Interviewer: The target is arsenate reductase from the Rhizobium/Agrobacterium group.

Target sequence: MSVMIYHNNRCSTSRAVLDIIREAGIEPIINDYMKTPPSHEEMLALLLAMDMSPRQLLRTKERVYLSLNLDDEKKTDREIIDAMLAHPELIERPIVVTEKGIKVCRPKTRVLELL

Starting nanobody, numbered sequentially along the chain: QVQLQESGGGLVQAGGSLRLSCTTSGFTFSKYPMSWFRQAPGEEREFVGAISSRSRRTDYADSVEGRFTISRDNAKNTFYLQMNSLKTEDTAVYYCARLSLVFINARDPRYVAVWGQGTQVTVSS

Structure prediction before any mutation:
Amino acid sequence: MSVMIYHNNRCSTSRAVLDIIREAGIEPIINDYMKTPPSHEEMLALLLAMDMSPRQLLRTKERVYLSLNLDDEKKTDREIIDAMLAHPELIERPIVVTEKGIKVCRPKTRVLELL
Amino acid sequence: QVQLQESGGGLVQAGGSLRLSCTTSGFTFSKYPMSWFRQAPGEEREFVGAISSRSRRTDYADSVEGRFTISRDNAKNTFYLQMNSLKTEDTAVYYCARLSLVFINARDPRYVAVWGQGTQVTVSS
């Protein structure tokens, strides 16, 4: 089974999900999206596959969320996506990709639906 | 057995409108993203647009954005393409498509799990 995780090692949920995948006997492909953010096309595909609007993937707790005024409802989907690509800390994590689907694994046990 | 049946194609003058429908059966429609593709004579199948399983996300080819609208009615297992401001370049066979649950690029026909039979749209000048 092929598994990829959009992983942030500073995030406890992301580490816990990675541990669950490894405990299942799978070594996943680690996508270090913080270093290499998704392309615009990759982000559109993720949002489509997960049935999410850009705002549903947006981390509102980040300082840059406030500094860019991303709470302004007049911001377009394109503007929200562009902000996430320029500031990848804004992207909710972890995202796990398997042949069963793509999900943000919060809570961590959601990863079990994909394994 | 999974079935996708397009309807609503036909002949229309440039500047006109047409609405395509895709009725589906044999699978849990509300769990799958759906897509429209089109194919003009002598061309490869071209992405038109896609919609997520519960309509939270839509994606359109640049050539149709602002003129075409994709929607779905999960209660009726039906998927729609509203085409406005039609151009002669929109002449093609239009295909309803069920995407796989996982895809790297929604615009790539290799990620289509099931194709419909197609319906002809002809836009006259």

Every structure and effect described here is computed, not measured.

What does the first design, R56S+N105H, do?

Designer: It is predicted to be very harmful. In the starting binder, Arg56 in CDR2 makes a backbone hydrogen bond to target Asp51 and rests against it and Met52, while Asn105 in CDR3 hydrogen-bonds to target Glu41. With both replaced, the nanobody has no reliable placement, and this design cannot separate their effects.

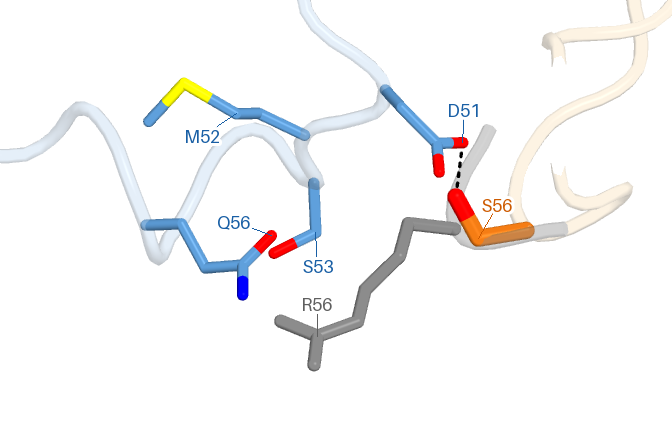
R56S near target Asp51 and Met52, with the old side chain gray, the new one orange and target residues blue. These views use one predicted model apiece and draw its polar contacts as dashes; the text follows the consensus of the predictions, so the two can differ.

Interviewer: Back on the starting design, what about R54Y?

Designer: Predicted binding is greatly reduced. The binder's Arg54, also in CDR2, lies against target Asp51 and makes a backbone hydrogen bond to it. Tyrosine leaves the pose uncertain, perhaps because a neutral, rigid ring suits that acidic neighbour less than a flexible, positive chain.

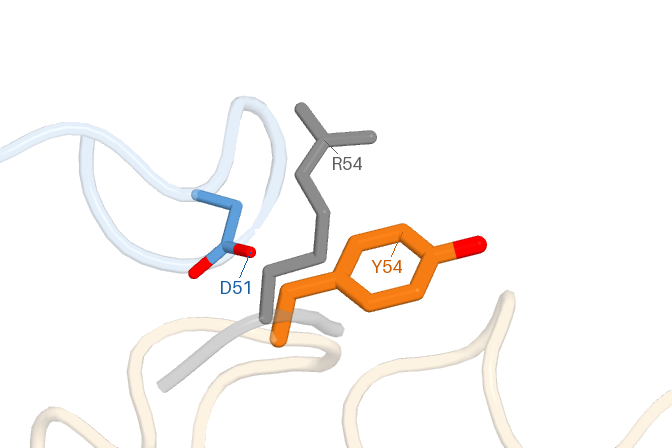
R54Y beside target Asp51.

Interviewer: And R56Y?

Designer: It is expected to hurt badly. No dependable complex emerges to show what becomes of the contacts with target Asp51 and Met52. The broad ring may fit poorly where arginine can bend.

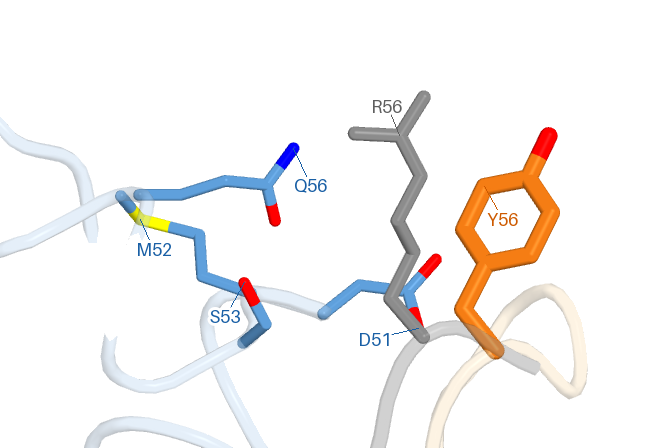
R56Y with target Asp51, Met52, Ser53 and Gln56.

Interviewer: How does S53A+V102R fare?

Designer: Predicted binding is essentially unchanged, so neither replacement is kept. Binder position 53 only grazes target Asp51 as either serine or alanine. In CDR3, Val102 lies against target Glu99, Gly101 and Ile102, whereas arginine reaches target Ser2 and hydrogen-bonds there. The binder's Arg57 also gains contact with target Pro54, and its Asn105 settles against target Glu41. Gains and losses may cancel.

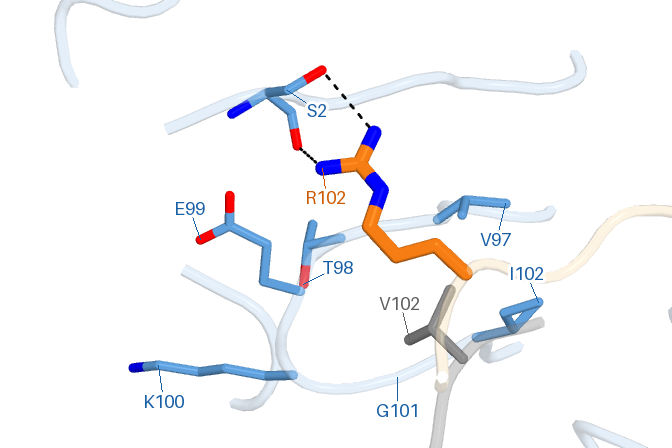
V102R with target Ser2 and the stretch from Val97 to Ile102.

Interviewer: What happens with I51L+S52I?

Designer: The pair is predicted to diminish binding sharply. In CDR2, Ile51 hardly reaches target Leu48, but Ser52 sits against target Leu48 and Asp51 and hydrogen-bonds to the latter. The variant cannot be placed with confidence. Losing serine's small size and hydroxyl is a plausible cause, though Leu51 could contribute.

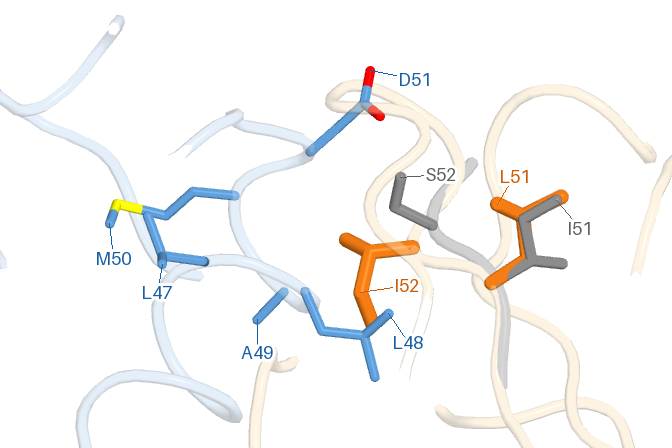
S52I and I51L laid onto the earlier design's pose, near target Leu48 and Asp51.

Interviewer: What about R56N?

Designer: It is predicted to be harmless, though no gain, so arginine stays. Asparagine loses the contact with target Met52, but keeps the backbone hydrogen bond to target Asp51 and adds another hydrogen bond to it. This suggests that binder position 56 can do without a positive charge if a suitably shaped polar group engages that aspartate.

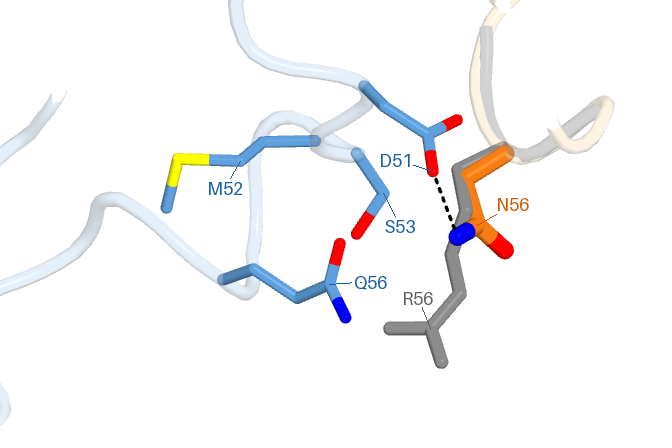
R56N beside target Asp51 and Met52.

Interviewer: What does V102G do?

Designer: It is predicted to boost binding, and this becomes the working design. Without valine's side chain, binder position 102 only skims target Val97, Thr98, Glu99, Gly101 and Ile102, but the binder's neighbouring Leu101 now rests on target Lys100. Glycine's flexible backbone may let CDR3 settle differently.

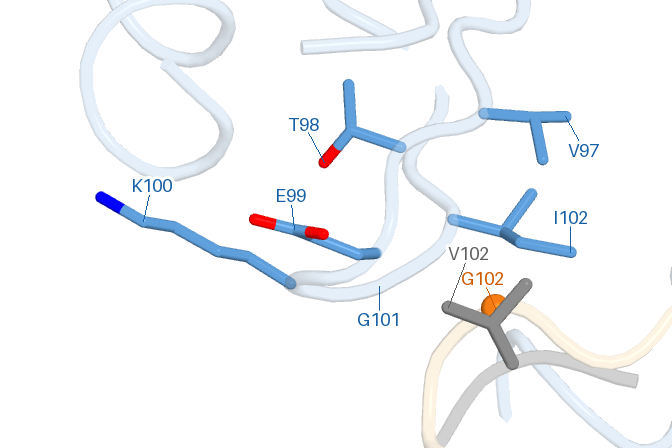
V102G alongside target Val97 through Ile102.

Interviewer: On that design, how does L101K fare?

Designer: Predicted binding is reduced. Lysine still lies against target Lys100, as leucine does, and the binder's Arg54 gains contact with target Asp51. The likely cost is bringing two positive side chains together.

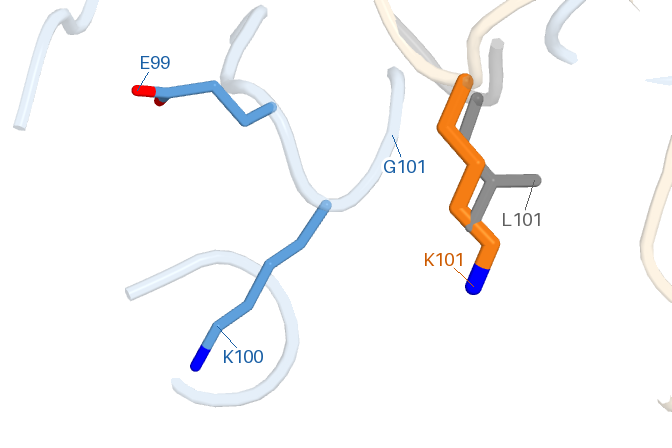
L101K near target Glu99, Lys100 and Gly101.

Interviewer: And L101Q?

Designer: That replacement is predicted to be very harmful, so leucine stays. Glutamine merely brushes target Lys100, Gly101 and Ile102, although the binder's Arg54 again gains contact with target Asp51. Leucine probably fits against the hydrocarbon part of the target lysine, a contact that polar glutamine fails to hold.

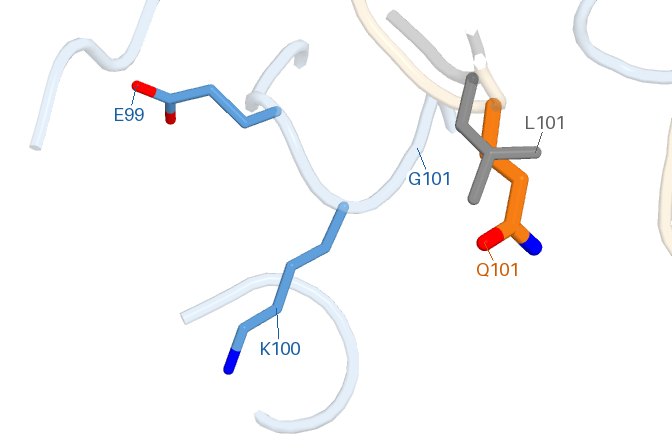
L101Q near target Glu99, Lys100 and Gly101.

Interviewer: What comes of R56S+G102V?

Designer: It is expected to hurt severely, and no trustworthy pose remains. Restoring valine makes this the starting nanobody with only R56S, so the loss of a defined pose points to serine. It may be too short to engage target Asp51 as arginine and asparagine do.

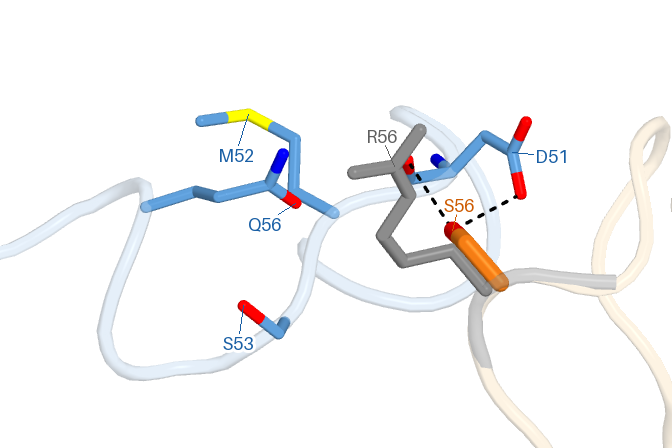
R56S with target Asp51, Met52, Ser53 and Gln56.

Interviewer: What about R57F?

Designer: Predicted binding is greatly improved, and Phe57 joins Gly102 in the working design. In CDR2, Arg57 touches target Leu47 and Leu48 and forms a salt bridge with target Asp77. Phenylalanine gives up the bridge, keeps both leucines and adds target Leu44, Pro54 and Ile81. These form a hydrophobic, largely helical patch, and covering it with a ring appears to be worth more than the charge pair.

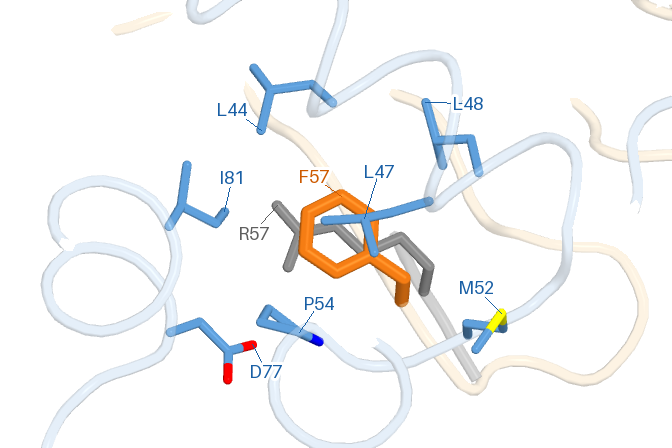
R57F among target Leu44, Leu47, Leu48, Pro54, Asp77 and Ile81.

Interviewer: How does L101F+A106L compare with that?

Designer: It is predicted to diminish binding and is dropped. In CDR3, phenylalanine at 101 trades leucine's contact with target Lys100 for target Gly101. Leucine at 106 presses against target Ala45 and Leu48, which alanine scarcely reaches. Added hydrophobic contact is thus no guarantee of a gain, though either replacement could be responsible.

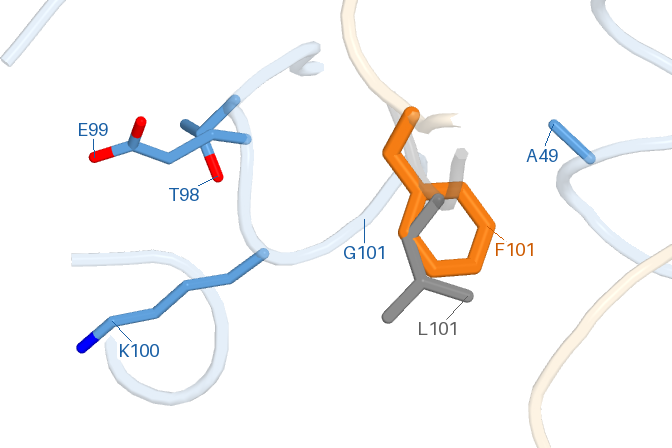
L101F near target Glu99, Lys100 and Gly101.

Interviewer: And S52F+D59L?

Designer: Predicted binding is steeply reduced. The binder's Ser52 hydrogen-bonds to target Asp51, and its Asp59 rests on target Leu44; with both replaced, the placement is unreliable. Both designs that put a bulky hydrophobic residue at 52 fare badly, suggesting a need for something small and polar, but each carries a second replacement.

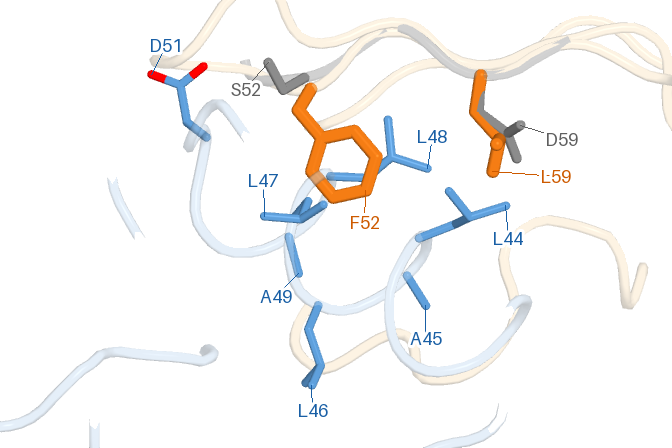
S52F and D59L laid onto the earlier design's pose, near target Leu44, Leu48 and Asp51.

Interviewer: What does G102I do?

Designer: It is predicted to be harmless, without an advantage, so glycine remains. Isoleucine makes closer contact with target Thr98 and Glu99, while the binder's Leu101 loses its hold on target Lys100. The exchange may be about even, so glycine's earlier advantage over valine does not simply mean that smaller is better.

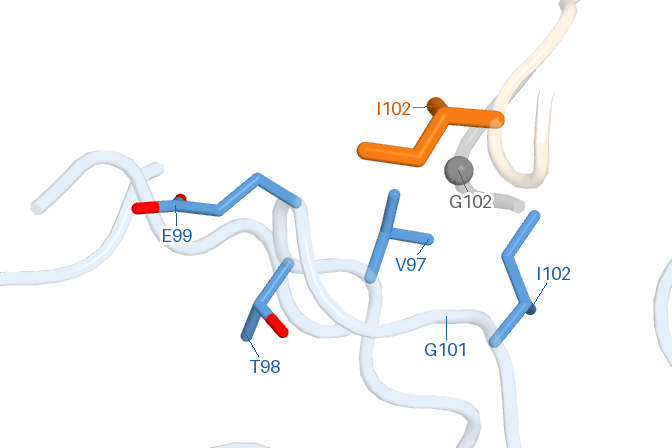
G102I beside target Thr98, Glu99 and Ile102.

Interviewer: What happens with F103Y+N105T?

Designer: Predicted binding is about the same, and the pair is not carried forward. In CDR3, Phe103 lies against target Ala45, Leu48 and Ala49, whereas tyrosine just grazes target Ile102. Binder position 105 stays in faint contact with target Ala45. Meanwhile, the binder's Ile104 gains target Glu42, Leu46 and Val97, which may compensate.

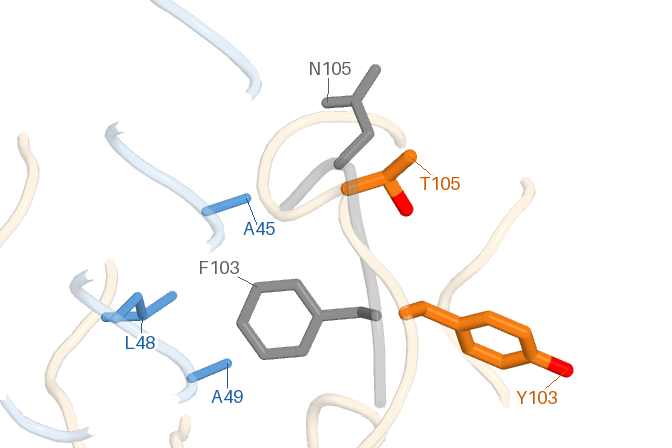
F103Y and N105T with target Ala45, Leu48 and Ala49.

Interviewer: And P33V+F103A?

Designer: The pair is predicted to be helpful, and both enter the working design. In CDR1, Val33 sits against target Leu48, which proline hardly reaches. The binder's Ala103 keeps only light contact with target Ala45, Ala49 and Ile102, while its Ile104 gains target Val97. Valine may take over the ring's role at target Leu48, but neither replacement can be credited alone.

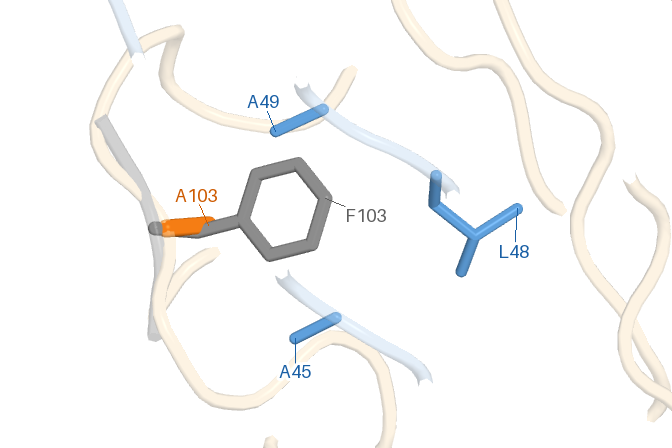
F103A with target Ala45, Leu48 and Ala49.

Interviewer: Which design ranks best overall?

Designer: The one carrying P33V+R57F+V102G+F103A. Its predicted binding is greatly improved over the start, and its interface is modelled with confidence.

Its sequence: QVQLQESGGGLVQAGGSLRLSCTTSGFTFSKYVMSWFRQAPGEEREFVGAISSRSRFTDYADSVEGRFTISRDNAKNTFYLQMNSLKTEDTAVYYCARLSLGAINARDPRYVAVWGQGTQVTVSS

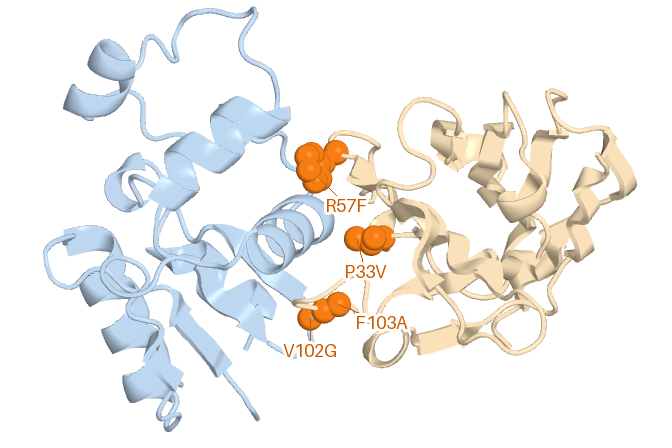
The whole final complex, with the target pale blue, the binder pale orange and side chains that differ from the start as orange spheres.

Interviewer: What does this target want from a binder?

Designer: The predictions favor hydrophobic cover for the patch around target Leu48, above all from phenylalanine at binder position 57, with the binder's Val33 and Ala50 alongside. They also favor hydrogen bonds to target Asp51 from CDR2: small, polar Ser52, arginine at 54, and arginine or asparagine at 56.

In CDR3, they favor leucine at 101 beside target Lys100, with glycine or isoleucine at 102. Binder position 103 need not be aromatic, at least with Val33 present and Ile104 reaching target Val97.

The binder replacements to avoid, by these predictions, are tyrosine at 54 or 56, serine at 56, lysine or glutamine at 101, and probably bulky hydrophobic residues at 52.